Designing a minibinder for Streptomyces EACC1

The target is the effector-associated constant component EACC1, from an unclassified Streptomyces.

Target sequence: MRVTLQIDGDSTEGDVRSLFEWLLLDRTIRREVRVEMTSSSLPLPGQQGAPLDLVSLVLGSGISAGSLGVSIASWRATRPQKPTITVERADGSKVTITGATRDEAQHLIEQLLEE

Starting minibinder: SSKYRELEEAVARFARIMRADKDAVDVKKQIEELSKLKDRIIRLAKELGASEDFIEDMKELLSVAPRILKSNDKAVRERFVNNLISDVRQFLSQ

The predicted pose of the binder on its target:
Amino acid sequence: MRVTLQIDGDSTEGDVRSLFEWLLLDRTIRREVRVEMTSSSLPLPGQQGAPLDLVSLVLGSGISAGSLGVSIASWRATRPQKPTITVERADGSKVTITGATRDEAQHLIEQLLEE
Amino acid sequence: SSKYRELEEAVARFARIMRADKDAVDVKKQIEELSKLKDRIIRLAKELGASEDFIEDMKELLSVAPRILKSNDKAVRERFVNNLISDVRQFLSQ
């Protein structure tokens, strides 16, 4: 299953890199999830690359929706200004996380991934 | 066994470097020390009977430490340390 996390906030590229590093620190995620940093847009003419605003995940069979939900929500809680995160499945199902507490964000992500 | 204590000590020293304030004088010297500690941790884990899966996972985790040490993200450094300690504690409790 393919999932994208779009990060919107004051330091989007910094947060994308931080989330990427955070996820790869978990042994289960390293084993069961392919994690990539990407951009939702093409570079402008003369630009050396589009800003990174996506974390792309390919989920293996050994990862639980709960484990991913906890990890992503815990990361968001560490941010001084909590970014807006849009989680989207390949089938187009999505949830946008703004203003949510850690527990609420965890639950919303878990529900989306369990569908 | 004294190898259990040696492993715990190597992990504790690794963790102290990762938590250190970044106004340390020479990041290159710290990265060299992490490399030596990584080799020591892997050797001790093998001597204590760690599985090939554990060894590969530990190598992967310890290999990202230089990039994280250079990072200004304190939350990522703290998560690194917590995961390293947790993985080693779980191994030693078997």

All structures and binding changes described here are computed predictions, not measurements.

The first variant makes two edits in the binder's fourth helix, Val76Tyr and Gln90Tyr. Predicted binding is sharply reduced from that of the starting design, which serves as the reference. Val76 rests against the target's Ser18, whereas tyrosine spreads over Ser18, Glu21, Trp22 and Leu25 and adds backbone hydrogen bonds. Meanwhile the binder's Asp73 loses its hydrogen bond to Ser18, so the ring may be crowding its neighbors. Position 90 makes no lasting contact in either form.

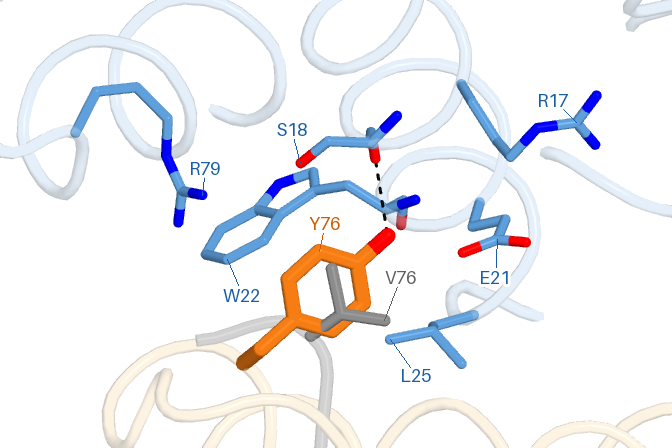
Val76Tyr near the target's Ser18, Glu21, Trp22 and Leu25, with the old side chain in gray, the new one in orange and target residues in blue. The close-ups each come from a single predicted structure, whose polar contacts are dashed; the text goes by what most predictions agree on, which may be fewer bonds.

Val76Thr with Phe80Ala, both in the fourth helix, is expected to reduce affinity greatly. Threonine is about the size of valine and forms a hydrogen bond with the target's Ser18. Alanine still reaches the target's Leu25, but offers far less nonpolar surface than a phenyl ring. Lost hydrophobic packing is a plausible cause, though the two edits cannot be separated.

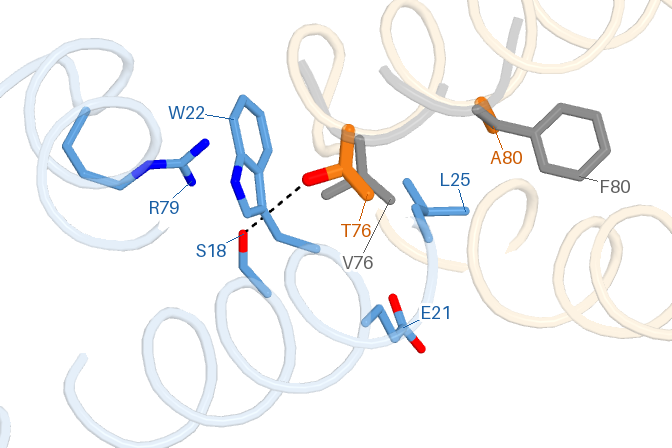
Val76Thr and Phe80Ala with the target's Ser18, Glu21, Trp22 and Leu25.

Pairing Leu61Gln in the third helix with Arg79Asn in the fourth reduces predicted binding. Leu61 only grazes the target's Leu25 and Arg30, and glutamine keeps just the brush with Arg30. Asparagine lies against the target's Trp22 and Leu25, as arginine does. Both new residues bring a polar amide and fewer nonpolar carbons, which may suit this hydrophobic patch less well.

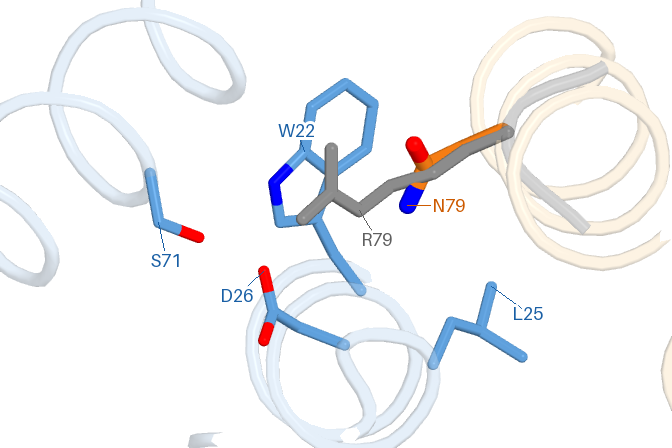
Arg79Asn beside the target's Trp22, Leu25 and Asp26.

With Asp73Glu and Arg79Met, predicted binding is again reduced. The binder's Asp73, in the loop between the third and fourth helices, makes a hydrogen bond to Ser18 and a salt bridge to Arg79 of the target. Glutamate, one carbon longer, keeps the salt bridge but loses the hydrogen bond. Methionine preserves the packing on the target's Trp22 and Leu25, so suspicion falls on the loop edit, although it is not tested alone.

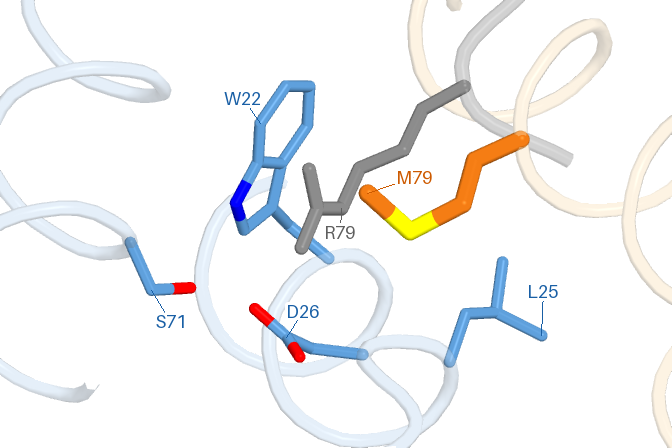
Arg79Met beside the target's Trp22, Leu25 and Asp26.

Glu60Gln and Leu61Ile, neighbors in the third helix, leave predicted binding essentially unchanged. Neutral glutamine gives up the salt bridge to the target's Arg30, while isoleucine settles more closely against that residue and Leu25. The binder's Asp57 also shifts its salt bridge from the target's Arg31 to Arg30, perhaps covering the loss. The starting design remains the reference.

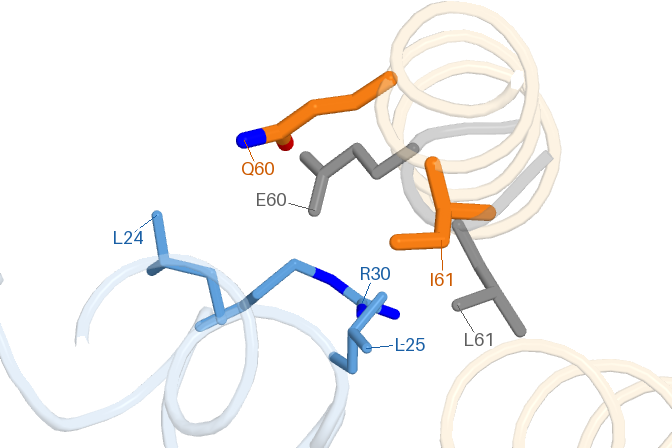
Leu61Ile and Glu60Gln near the target's Leu24, Leu25 and Arg30.

A variant with Leu61Met and Ala75Gly is expected to bind much more weakly. Methionine makes no consistent contact with the target. Ala75, early in the fourth helix, sets its methyl group against the target's Thr78, while glycine only skims Trp22, Thr78 and Arg79 there. Glycine also tends to destabilize helices, so the variant may lose both a snug contact and some local rigidity.

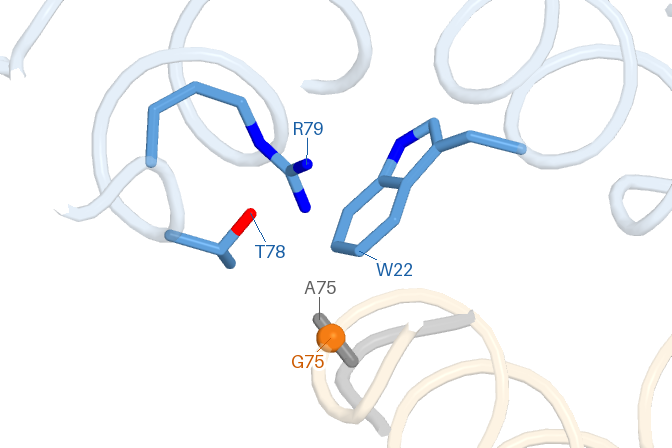
Ala75Gly near the target's Trp22, Thr78 and Arg79.

Ser71Thr, at the end of the third helix, together with Asp73Gln brings a large drop in predicted binding. The variant cannot be placed reliably on the target, so its new contacts are unknown. In the reference, Ser71 is only loosely in touch with the target's Glu21, while Asp73 holds the target's Ser18 and Arg79. Glutamine has no charge for that salt bridge, a possible explanation, though the added methyl at position 71 could also matter.

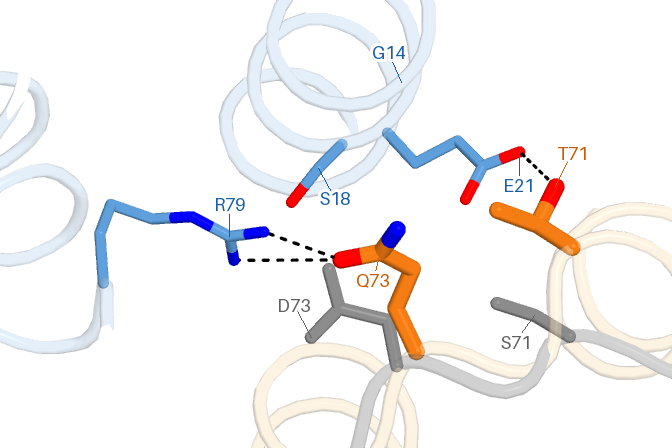
Asp73Gln and Ser71Thr with the target's Ser18, Glu21 and Arg79.

Ala20Ser and Asp53Glu make no appreciable difference to predicted binding. The binder's position 20 is in a loop and does not engage the target before or after. In the third helix, the longer Glu53 just reaches the target's Arg31 without forming a salt bridge. Both positions appear peripheral.

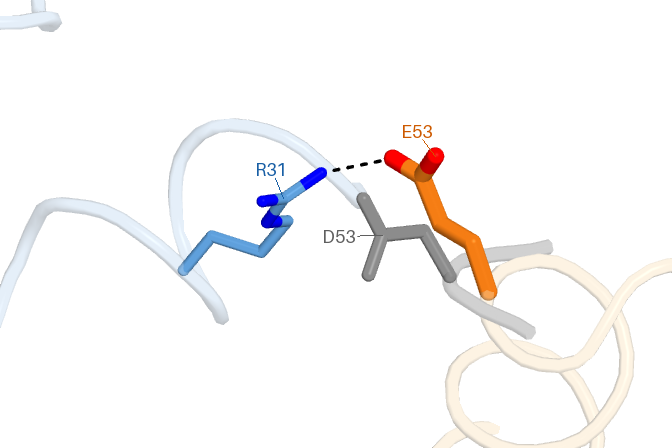
Asp53Glu near the target's Arg31.

Combining Ala75Leu with Phe80Val strongly reduces predicted binding, and no dependable model of the complex emerges. Leucine may be too large for the spot that alanine fills against the target's Thr78, and valine too short to replace the ring on the target's Leu25. Either idea fits the earlier variants at these positions, but neither can be checked without a trustworthy structure.

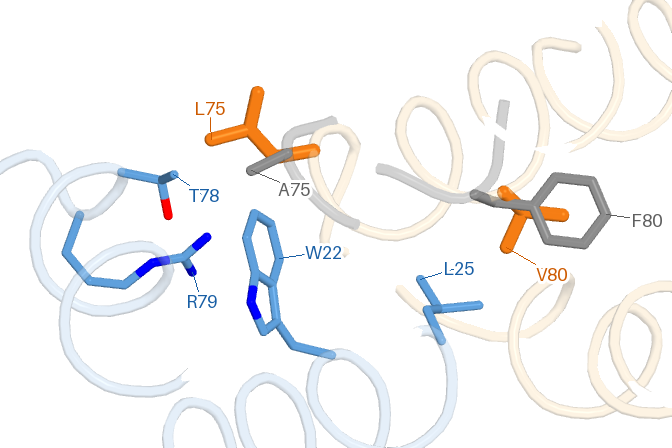
Ala75Leu and Phe80Val with the target's Trp22, Leu25, Thr78 and Arg79.

Glu60Leu and Asp87Gly leave expected affinity about where it was. Leucine makes only glancing contact with the target's Arg30, and glycine, in the fourth helix, drops a faint contact with the target's Arg27. Once more the binder's Asp57 turns from Arg31 to Arg30, suggesting that it can stand in for Glu60. The reference is still the starting design.

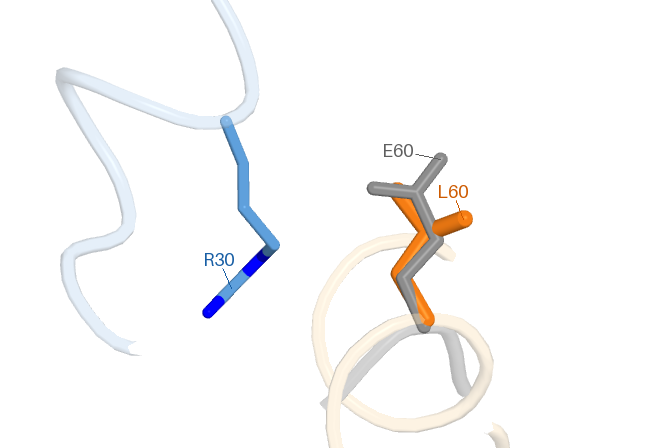
Glu60Leu beside the target's Arg30.

Next come Arg79Lys and Gln90Glu, and predicted binding is improved. Like arginine, lysine lays its carbon chain against the target's Trp22 and Leu25, and its tip adds a salt bridge to the target's Asp26. Glu90 has no stable partner on the target. The new salt bridge is the visible change, but an indirect contribution from Glu90 cannot be excluded. Both edits are carried forward, and this variant becomes the reference.

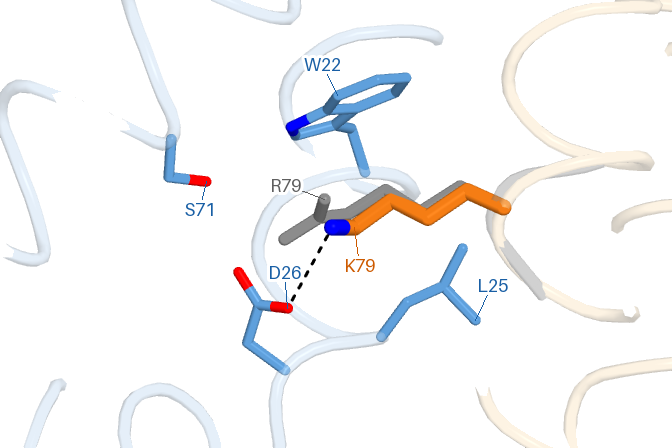
Arg79Lys beside the target's Trp22, Leu25 and Asp26.

Adding Val64Leu and Asn83Ser is expected to enhance affinity. In the third helix, Val64 hardly meets the target's Leu25, whereas the longer leucine packs against the target's Leu24. In the fourth, serine gives up the hydrogen bond that Asn83 makes to the backbone of Leu25.

The surrounding contacts rearrange too. The binder's Arg67 now lies against the target's Phe20, while Ile68 packs against the target's Glu21 and Ser71 hydrogen-bonds to it. Salt bridges from the binder's Glu60, Arg67 and Lys79 to the target's Arg31, Glu21 and Asp26, respectively, are lost. Closer seating of the third helix seems to outweigh those losses, though the credit belongs to the pair of edits. Both are kept in the new reference.

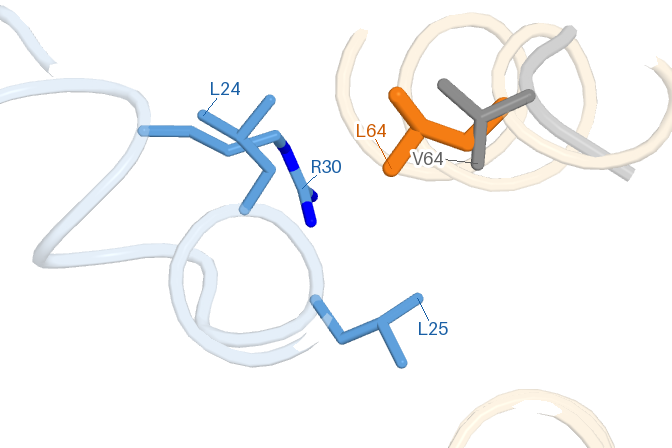
Val64Leu near the target's Leu24, Leu25 and Arg30.

Predicted binding is roughly unchanged by Asp57Ser and Glu90Asp. In the reference, the third helix's Asp57 forms salt bridges with the target's Arg27 and Arg31. Serine substitutes hydrogen bonds to Arg27 and Arg30, and the binder's Asp87 loses the salt bridge it now has with Arg27. Position 90 stays out of contact. These arginines appear to accept a neutral polar partner about as well as a charged one.

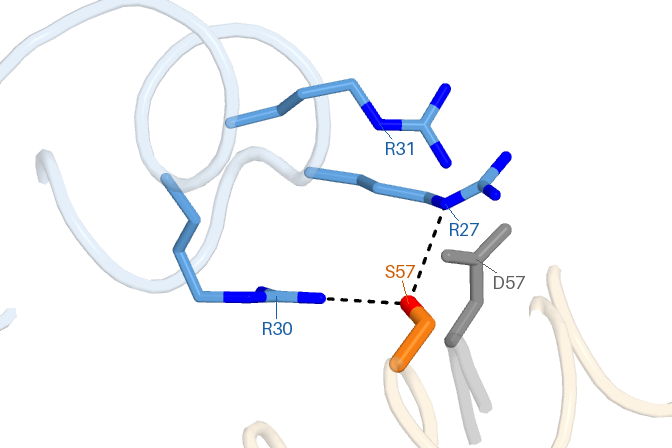
Asp57Ser among the target's Arg27, Arg30 and Arg31.

Glu60Gly with Asp73Lys causes a steep fall in expected affinity, and the binder's position on the target becomes uncertain. Lysine puts a positive charge where aspartate pairs with the target's Arg79, so repulsion is a reasonable guess. Losing the Glu60 salt bridge to the target's Arg30 was tolerated earlier, although glycine could additionally weaken the third helix.

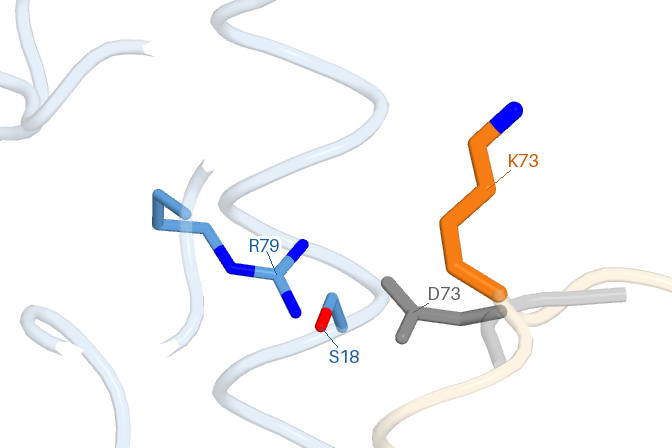
Asp73Lys near the target's Ser18 and Arg79, with the variant laid onto the earlier design's pose.

Val76Ala and Glu90Asp have little effect on predicted binding. Alanine leaves the target's Ser18 and lightly brushes Trp22 and Leu25, while position 90 again has no steady partner. Elsewhere, the binder's Leu61 packs against the target's Arg30, and Arg67 trades the target's Phe20 for a salt bridge with Glu21. Valine's own contact thus looks dispensable, and the reference stays as it is.

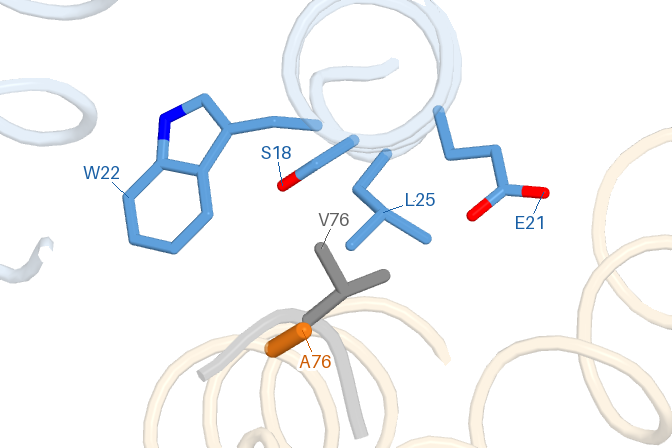
Val76Ala with the target's Ser18, Glu21, Trp22 and Leu25.

For Arg67Tyr with Val76Lys, predicted binding is reduced. The binder's Arg67 lies along the target's Phe20 and Glu21, but tyrosine retains only a slight touch on Glu21. Lys76 packs against the target's Ser18 and Trp22 and forms a salt bridge with Glu21, while the binder's Ile68 and Ser71 both lose their hold on that glutamate. The new ion pair may come at the expense of the third helix's fit.

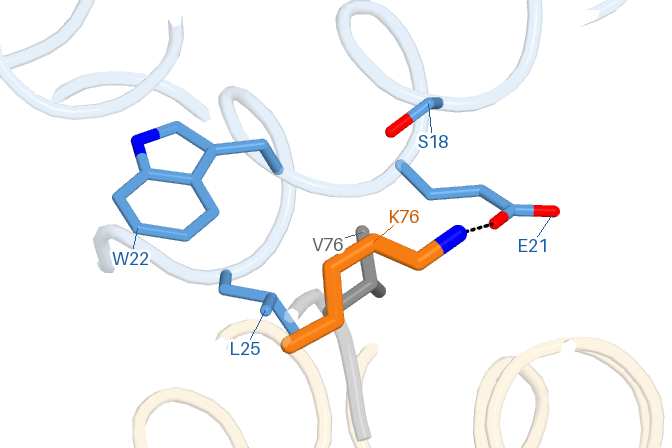
Val76Lys with the target's Ser18, Glu21, Trp22 and Leu25.

Asp57Ser returns alongside Phe80His, and expected affinity holds about level. Serine rests against the target's Arg27 and hydrogen-bonds to Arg30, while the binder's Asp87 again loses its salt bridge. Histidine keeps the contact with the target's Leu25, which the binder's Leu61 now joins. Set beside the alanine and valine variants, this suggests that a flat ring matters at position 80, even a more polar one.

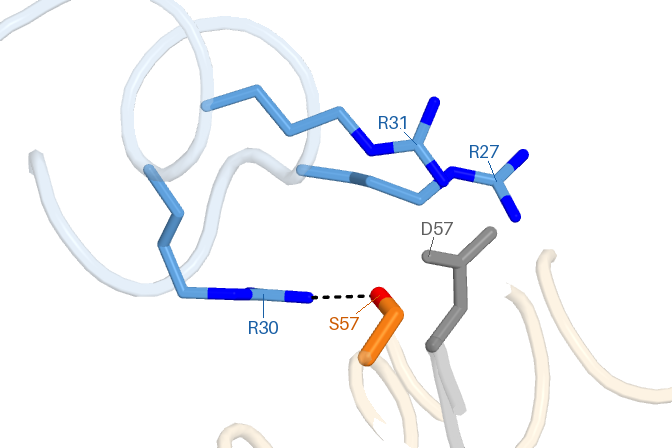
Asp57Ser among the target's Arg27, Arg30 and Arg31.

With Glu60His and Lys79Glu, predicted binding is effectively unchanged. Histidine packs against the target's Arg30, whose salt bridge passes to the binder's Asp57. Glutamate still lies on the target's Trp22 and Leu25 despite the reversed charge. Lys79 has no salt bridge to Asp26 in this reference, so its carbon chain may matter more than its charged tip.

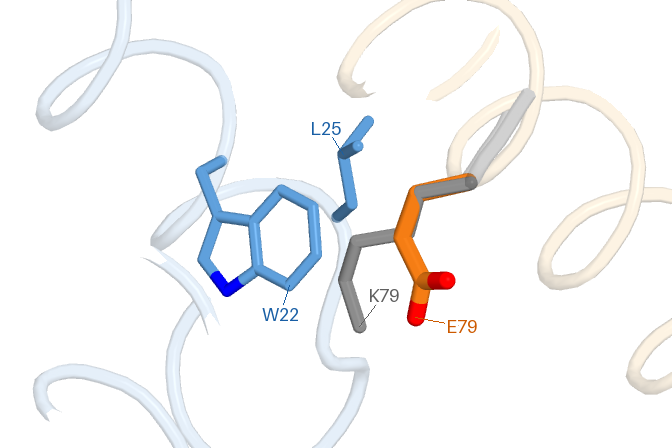
Lys79Glu beside the target's Trp22 and Leu25.

Val76Phe combined with Lys79Glu is expected to reduce affinity. Phenylalanine covers the target's Ser18, Glu21, Trp22 and Leu25, much as tyrosine did. The binder's Arg67 leaves the target's Phe20 for a salt bridge with Glu21, and Ile68 loses its packing on Glu21. Because Glu79 keeps its contacts and was tolerated in the previous variant, the bulky ring is the likelier cause.

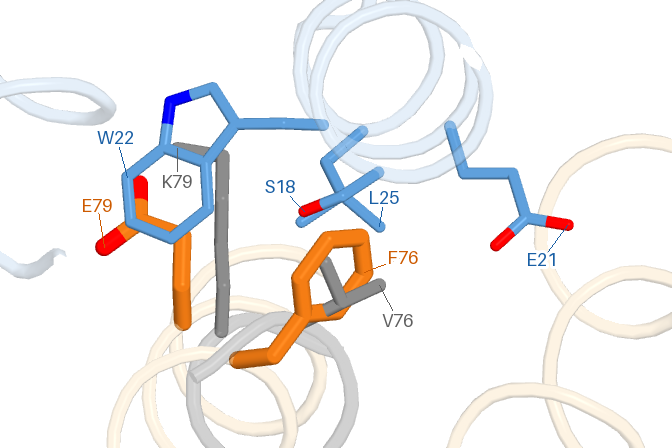
Val76Phe and Lys79Glu with the target's Ser18, Glu21, Trp22 and Leu25.

The best design overall is the reference carrying Val64Leu, Arg79Lys, Asn83Ser and Gln90Glu. Its predicted binding is greatly improved over the start, and its interface is modelled with confidence.

Final minibinder: SSKYRELEEAVARFARIMRADKDAVDVKKQIEELSKLKDRIIRLAKELGASEDFIEDMKELLSLAPRILKSNDKAVREKFVNSLISDVREFLSQ

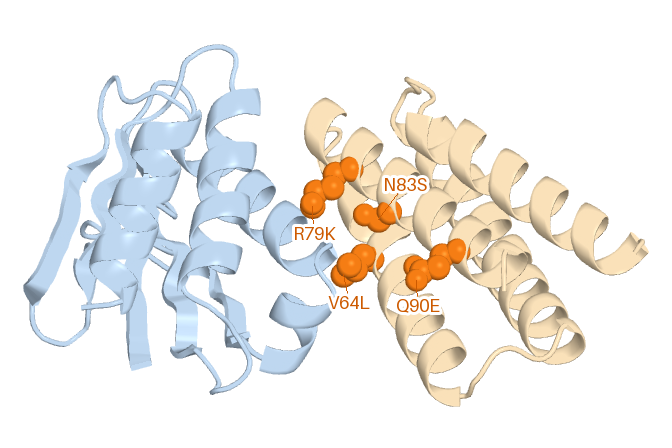
The whole final complex, with the target in pale blue, the binder in pale orange and the side chains that differ from the start as orange spheres.

For this target, the predictions favor a binder whose third and fourth helices fit closely around the helical patch of Phe20, Trp22, Leu24 and Leu25. On the binder, that means leucine at 64 to reach Leu24, isoleucine at 68 and a ring at 80 against Leu25, and a side chain with a nonpolar stem, such as lysine, at 79 across Trp22. The binder's Arg67 and Ser71 complete the fit around the target's Phe20 and Glu21, with a small serine at 83 accompanying Leu64.

Since every edit came in a pair, these preferences are inferences. The predictions favor keeping aspartate at binder position 73 to hold the target's Ser18 and Arg79, alanine at 75 against Thr78, and valine or alanine at 76. Positions 57 and 60, facing the target's Arg27, Arg30 and Arg31, are more forgiving and accept acidic or certain neutral residues. The changes to avoid are lengthening Asp73 or removing its negative charge, making position 75 larger or smaller, putting a bulky or long side chain at 76, and stripping the ring from 80.